Substitutions in a minibinder against a Shimazuella DUF309 domain-containing protein

The starting design was a 91-residue helical minibinder that lay against a DUF309 domain-containing protein from Shimazuella through its first and second helices. All structures and binding changes described here were predicted by computer, and none was observed experimentally.

Target sequence: MYANQYITFLYTFNQLEDYYTCHDLLEDLWLEEGREPFYQGLLQVAVSCYHARQGNRPGAIKLMQSAIPKLTIYPDHWEGIRVDKVISDAKQYLDELVKFPNDVPSSIFIEIWDKSLIRLVEQIELP

Starting design: MTREQIEFKIAIYAILIKLLKRSIPANKERYKELEAAYEKSKKEGGNSEKGKKARRSLSKNMKFTKENIVSTKRKLKQYQAAKAELEKQLQ

Co-folded model of the target and the binder:
Amino acid sequence: MYANQYITFLYTFNQLEDYYTCHDLLEDLWLEEGREPFYQGLLQVAVSCYHARQGNRPGAIKLMQSAIPKLTIYPDHWEGIRVDKVISDAKQYLDELVKFPNDVPSSIFIEIWDKSLIRLVEQIELP
Amino acid sequence: MTREQIEFKIAIYAILIKLLKRSIPANKERYKELEAAYEKSKKEGGNSEKGKKARRSLSKNMKFTKENIVSTKRKLKQYQAAKAELEKQLQ
Repeated sequence: MYANQYITFLYTFNQLEDYYTCHDLLEDLWLEEGREPFYQGLLQVAVSCYHARQGNRPGAIKLMQSAIPKLTIYPDHWEGIRVDKVISDAKQYLDELVKFPNDVPSSIFIEIWDKSLIRLVEQIELP
Repeated sequence: MTREQIEFKIAIYAILIKLLKRSIPANKERYKELEAAYEKSKKEGGNSEKGKKARRSLSKNMKFTKENIVSTKRKLKQYQAAKAELEKQLQ
């Protein structure tokens, strides 16, 4: 069973691209889950995306660089998502931040592999 | 929708409403901090190019913060109304 905060994070990140709300969701979840690095890694991905959109490229780069090693210690399929794809997309995002300083990189989409999690996220459907 | 689906959506809205309510005063405080930094820059930096550049950056951040507050208040009203409608369906 997935925590409601985790399900909400996935919807908020993928569908709304509301990275500020993602920070709050993941911070609360990280504290509740005994400060597991997985949630902090995802938090840093989201906040990196936030800073990139605000024009804070140095902050975005720093955060993404910190996120990747936290995620690399987990299996490719973990907590219902493709962690390997998150890492690959994070590395590409970082490369684009460095190589194309006047552009915001393409949005990251977190691929969900667990069918029950897919259905829960789809049910959220906000106005 | 089944009762379980309605209860799930209510729980999600409750989480989001809590976060939106928390973020409004936080962003209002951030706006005040930016205003204070802007006034300090005006007083200390004067007409220097460094001072003018700092104030352009602060002004941009103030605009984004204010837009975020407006957007957050709109979402909050929308989510509160949606949650209340779902709660009626459980009665």

On the binder's first helix, Phe8, Ile12, Ile15 and Leu16 covered a surface formed by target Asn4, Gln5, Ile7, Thr8, Leu120, Gln123, Ile124 and Leu126. Binder Leu19 rested on target Asp24 and Leu25, and binder Arg22 formed a salt bridge with target Asp28. On the second helix, Phe64 met target Gln54, and Lys75 paired with target Asp18. Binder Tyr13 and Tyr79 lay against the target's terminal Leu126 and Pro127.

Each trial made one substitution in the binder and was compared with the working design, the best obtained up to that point.

Trial 1. Asparagine 61, which had no stable contact from its place on the second helix, was changed to glutamine. Predicted affinity rose, and this became the working design. Gln61 packed against target Gln54, and binder Phe64 gained contact with target Tyr50. The extra methylene probably let the side chain span a gap that asparagine could not.

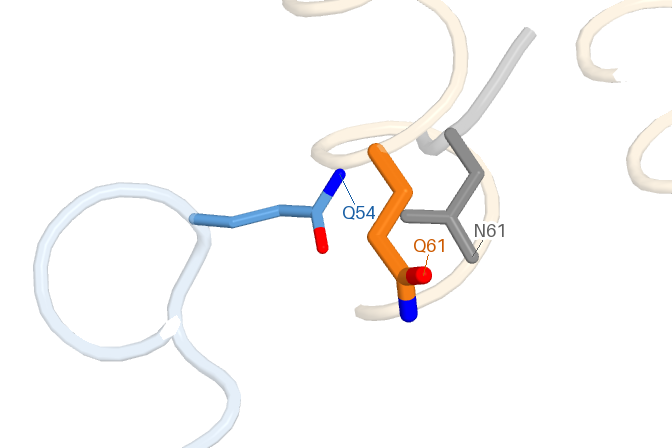
Asparagine 61 to glutamine beside target Gln54, with the old side chain in gray, the new one in orange and target residues in blue. Dashes in these pictures mark polar contacts in a single prediction; the text goes by what most predictions agree on, which may be fewer bonds.

Trial 2. Isoleucine 15, resting on target Asn4 and Gln5 from the first helix, was changed to valine. Predicted binding was greatly reduced, and isoleucine was kept. Val15 lost both contacts and only grazed target Leu25, suggesting that it was too short to fill this space.

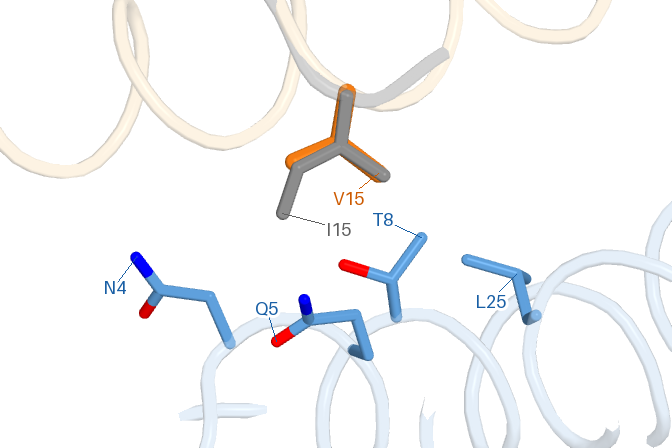
Isoleucine 15 to valine, with target Asn4, Gln5, Thr8 and Leu25.

Trial 3. Glutamine 5, early in the first helix and in marginal contact with target Gln123, was changed to aspartate. Predicted binding was unchanged, so glutamine stayed. Asp5 formed a hydrogen bond to Gln123, but such a bond at the edge of an interface may do little more than replace one with water.

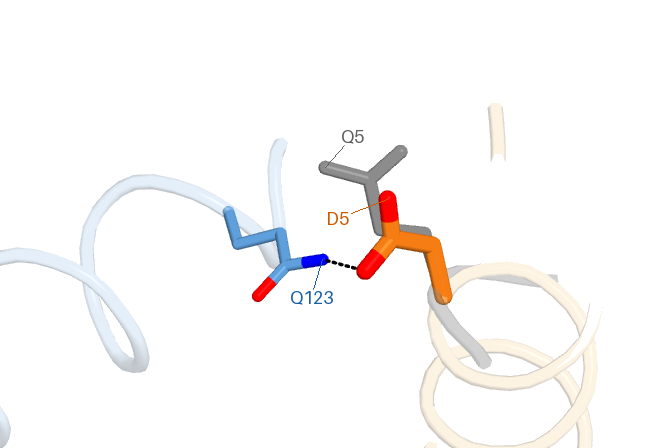
Glutamine 5 to aspartate, with target Gln123.

Trial 4. Asparagine 68 on the second helix, which brushed target Tyr50, was changed to tyrosine. The variant came out far ahead in the prediction and became the working design. Tyr68 hydrogen-bonded to target Asp18 and Thr21 and packed against Asp18 and Tyr20, although the salt bridge from binder Arg22 to target Asp28 was lost. Tyrosine probably suited this site because its ring supplied packing surface while carrying a hydroxyl out to polar partners.

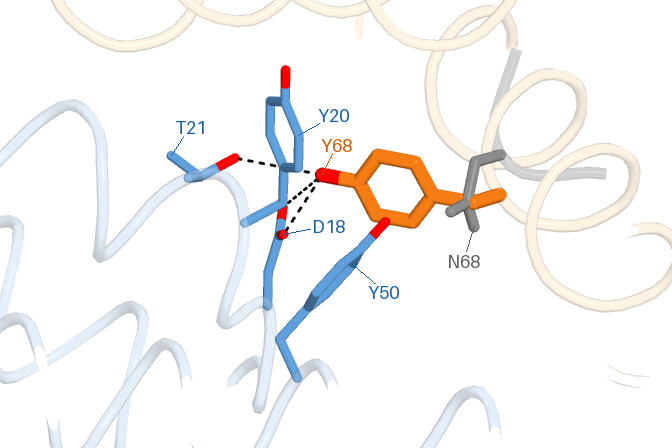
Asparagine 68 to tyrosine, with target Asp18, Tyr20, Thr21 and Tyr50.

Trial 5. Glutamine 61, lying against target Gln54, was changed to glutamate. The substitution was predicted to be harmless but offered no gain and was not retained. Glu61 kept the same contact, consistent with length mattering more than charge here.

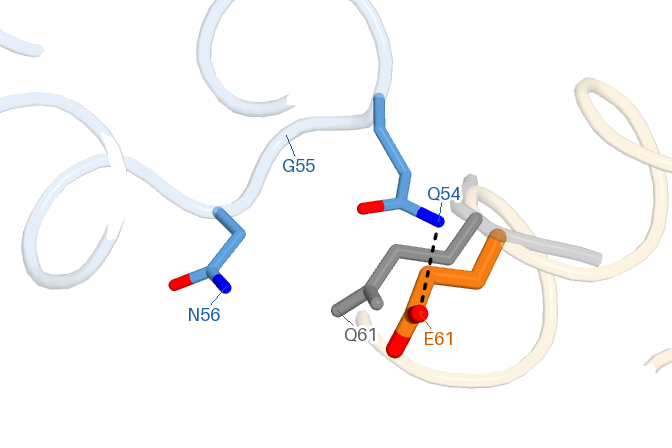
Glutamine 61 to glutamate, with target Gln54, Gly55 and Asn56.

Trial 6. Leucine 20 on the first helix, only just within reach of target Asp18 and Thr21, was changed to phenylalanine. Predicted binding was improved, and the variant became the working design. Phe20 packed on Thr21. Elsewhere, binder Ile12 gained contact with target Thr8, and binder Tyr13 settled against target Ile124 and hydrogen-bonded to its backbone. The larger ring may have both filled a gap and seated the helix more closely.

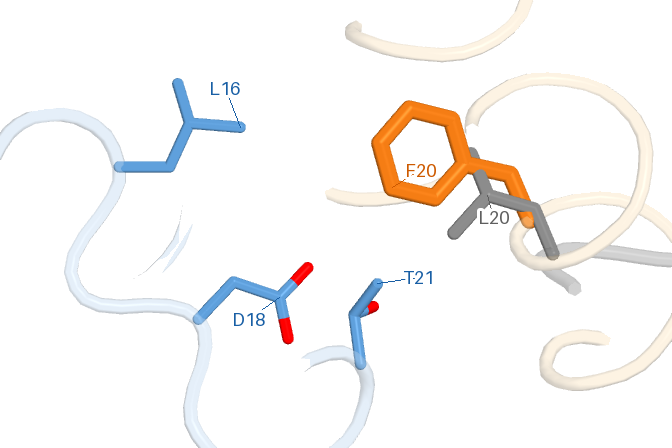
Leucine 20 to phenylalanine, with target Leu16, Asp18 and Thr21.

Trial 7. Isoleucine 15, now resting on target Asn4, was changed to leucine. The prediction put the two designs level, and isoleucine remained. Leu15 lay against target Gln5, Thr8 and Leu25 instead, while binder Leu16 lost contact with target Tyr11. Together with the valine result, this suggested that the position needed enough hydrophobic bulk but tolerated different branching.

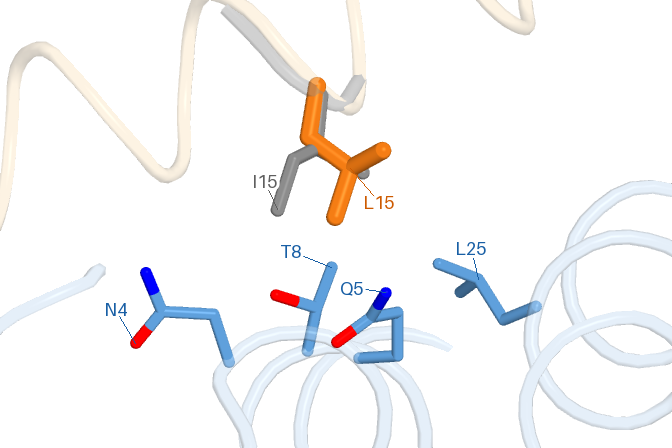
Isoleucine 15 to leucine, with target Asn4, Gln5, Thr8 and Leu25.

Trial 8. Tyrosine 79 on the second helix, which hydrogen-bonded to target Tyr11 and packed on target Leu126, was changed to glutamine. Predicted affinity fell, and tyrosine was kept. Gln79 only skimmed target Pro127. Binder Ala82 also reached Pro127, but binder Tyr13 lost its hold on target Ile124, and binder Leu16 parted from Tyr11. The ring had probably helped to position the target's tail, which a flexible amide could not do as well.

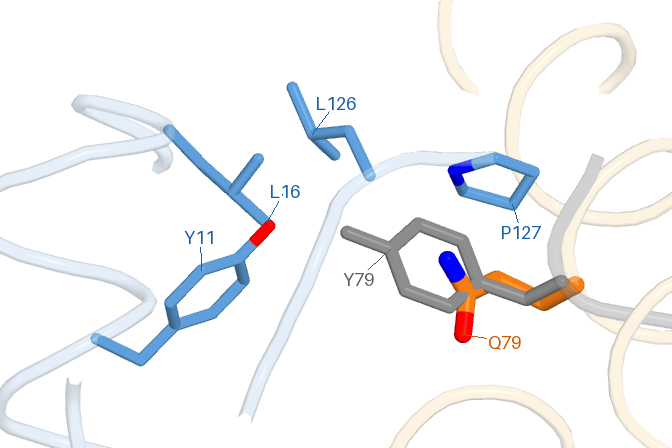
Tyrosine 79 to glutamine, with target Tyr11, Leu16, Leu126 and Pro127.

Trial 9. Leucine 19 on the first helix, seated on target Thr21, Asp24 and Leu25, was changed to valine. This was predicted to be harmful and was discarded. Val19 touched the same residues, but binder Ile12 lost target Thr8, and binder Tyr13 lost its packing and hydrogen bond with target Ile124. Tyr13 and binder Gln78 met target Pro127 instead, and the salt bridge from binder Arg22 to target Asp28 returned. The altered shape may have shifted how the helix sat.

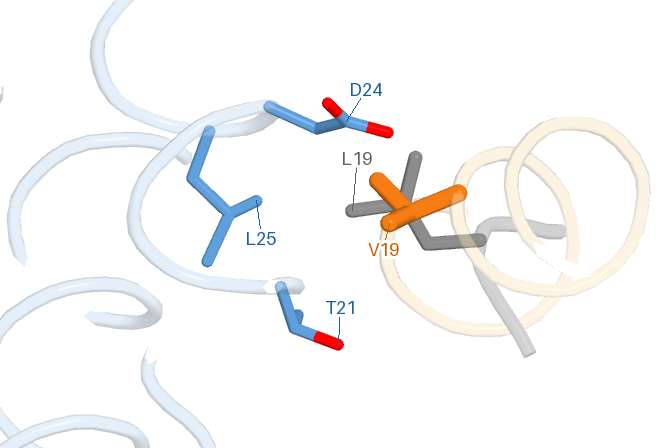
Leucine 19 to valine, with target Thr21, Asp24 and Leu25.

Trial 10. Leucine 19, on the same target patch, was next changed to isoleucine. The variant came out behind in the prediction, leaving leucine in place. Ile19 preserved the local contacts, but binder Ile12 and Tyr13 suffered the same losses as with valine, and binder Tyr13 and Tyr79 picked up target Pro127. Since isoleucine matches leucine in size, the likelier problem in both trials was branching at the beta carbon, close to the helix backbone.

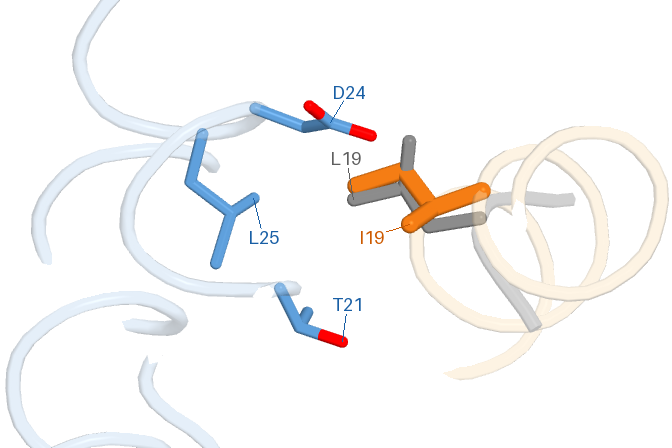
Leucine 19 to isoleucine, with target Thr21, Asp24 and Leu25.

Trial 11. Alanine 11 on the first helix, in faint contact with target Asn4, was changed to serine. Predicted affinity did not move, and alanine was kept. Ser11 remained just as marginal, its hydroxyl apparently finding no partner on the target.

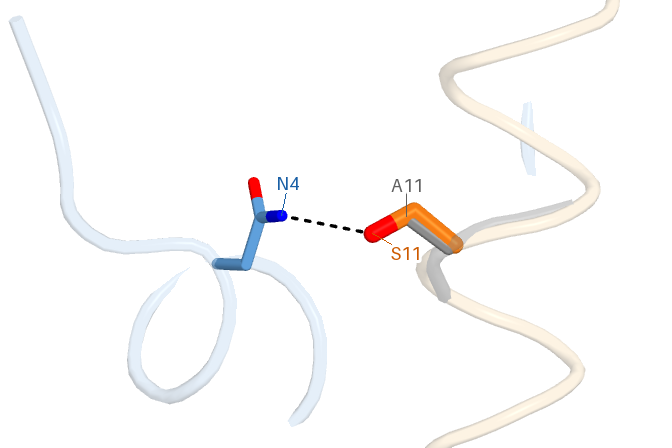
Alanine 11 to serine, with target Asn4.

Trial 12. Lysine 43 on the first helix, which had no lasting contact with the target, was changed to arginine. Predicted binding was unchanged, and the substitution was dropped. Arg43 also stayed clear of the target, so little effect was expected from exchanging one positive side chain for another.

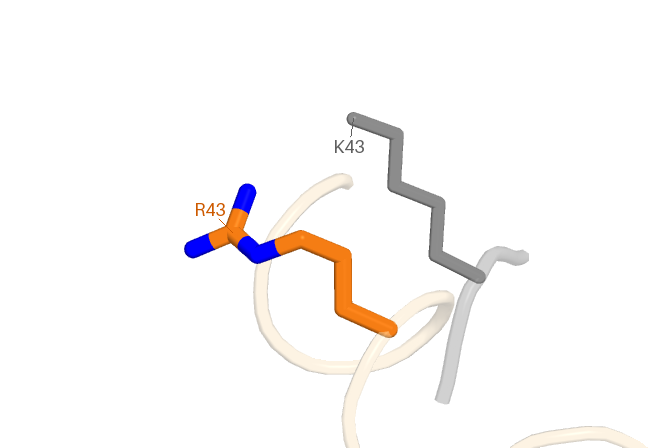
Lysine 43 to arginine, with no target residue near enough to be drawn.

Trial 13. Phenylalanine 64 on the second helix, packed against target Tyr50, Arg53 and Gln54, was changed to valine. The substitution was predicted to be neutral and was not adopted. Val64 made only glancing contact with Arg53 and Gln54. The contacts did not explain why losing the ring cost so little.

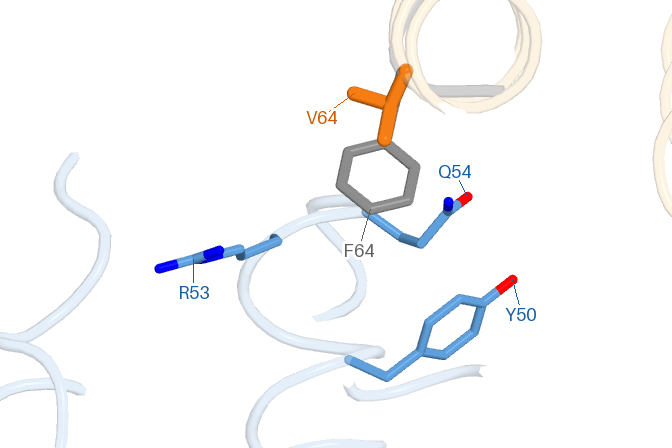
Phenylalanine 64 to valine, with target Tyr50, Arg53 and Gln54.

Trial 14. Alanine 26 on the first helix, at the fringe of target Tyr20, was changed to isoleucine. The variant tied with the working design in the prediction, and alanine stayed. Ile26 still scarcely reached Tyr20, so the added bulk probably buried little target surface.

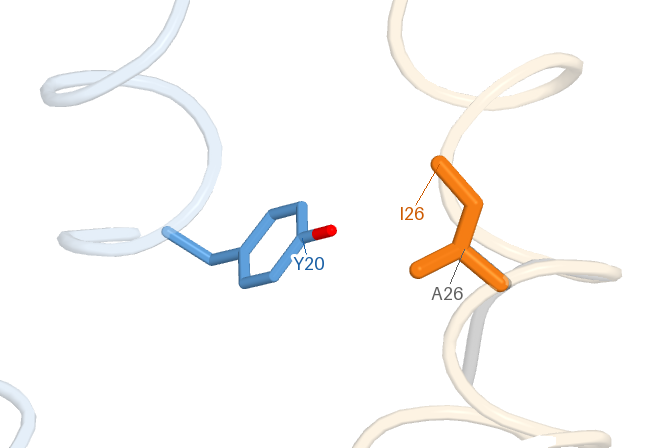
Alanine 26 to isoleucine, with target Tyr20.

Trial 15. Phenylalanine 20, resting on target Thr21, was changed to tryptophan. Predicted affinity held steady, and phenylalanine was retained. Trp20 packed on target Leu16 and hydrogen-bonded to target Asp18 and Thr21. Either aromatic ring seemed to fill the space, with the new bonds perhaps only repaying the cost of removing water from polar groups.

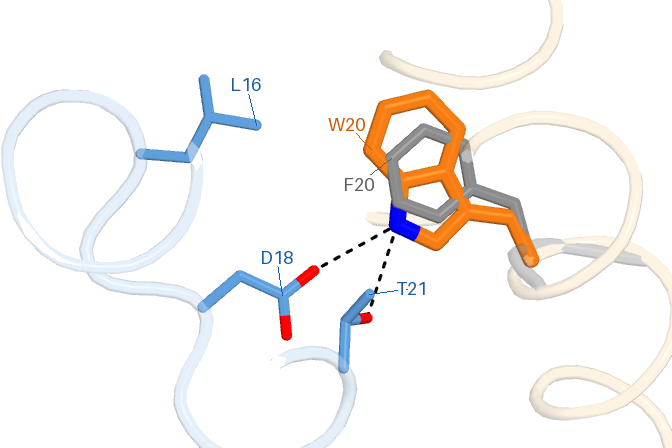
Phenylalanine 20 to tryptophan, with target Leu16, Asp18 and Thr21.

Trial 16. Lysine 60 on the second helix, which grazed target Gln54, was changed to asparagine. This was predicted to be harmless, though not helpful, and lysine was kept. Asn60 made no stable contact, implying that the lysine's charge and reach had contributed little.

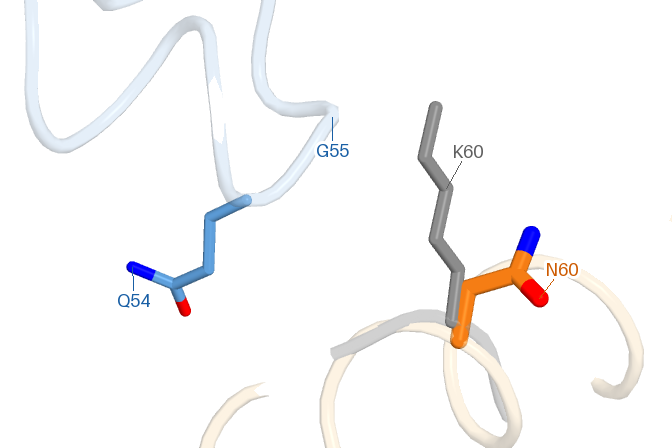
Lysine 60 to asparagine, with target Gln54 and Gly55.

Trial 17. Glutamine 61, by now only lightly touching target Gln54, was changed to methionine. Predicted binding was unchanged, and glutamine remained. Met61 packed on target Asn56 instead. Glutamine, glutamate and methionine all reach farther than asparagine, which again pointed to length rather than a particular polar group.

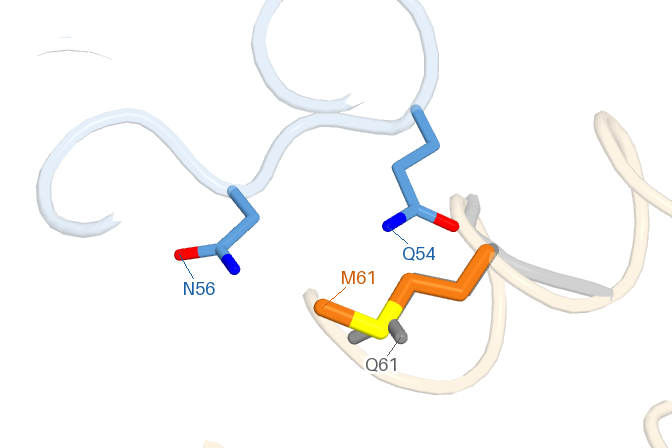
Glutamine 61 to methionine, with target Gln54 and Asn56.

The best design overall carried three substitutions: asparagine 61 to glutamine, asparagine 68 to tyrosine and leucine 20 to phenylalanine. It came out far ahead of the starting design in the prediction, and its interface was modelled with confidence.

Final design: MTREQIEFKIAIYAILIKLFKRSIPANKERYKELEAAYEKSKKEGGNSEKGKKARRSLSKQMKFTKEYIVSTKRKLKQYQAAKAELEKQLQ

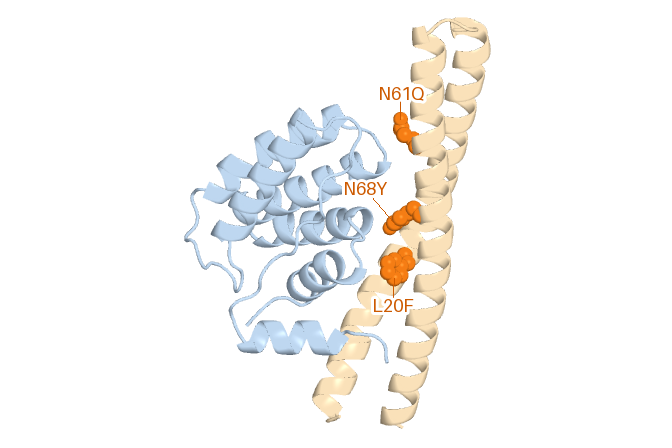
The whole final complex, with the target in pale blue, the binder in pale orange and the side chains that differ from the start as orange spheres.

For this target, the predictions favored aromatic side chains around its Asp18, Tyr20 and Thr21. Tyrosine at binder position 68, which both packed and hydrogen-bonded there, gave the largest predicted gain, and phenylalanine or tryptophan suited position 20. They also favored isoleucine or leucine at 15, leucine at 19, tyrosine at 79 against target Tyr11 and Leu126, and a side chain longer than asparagine at 61. Binder Phe8, Ile12, Tyr13 and Leu16 formed much of the remaining packing, and Lys75 still paired with target Asp18, but none of these was varied.

The predictions argued against shortening position 15 to valine, placing a beta-branched residue at 19 and replacing the ring at 79 with glutamine. The substitutions tried at 5, 11, 26, 43, 60 and 64 made little difference, and added hydrogen bonds did not by themselves ensure higher predicted affinity.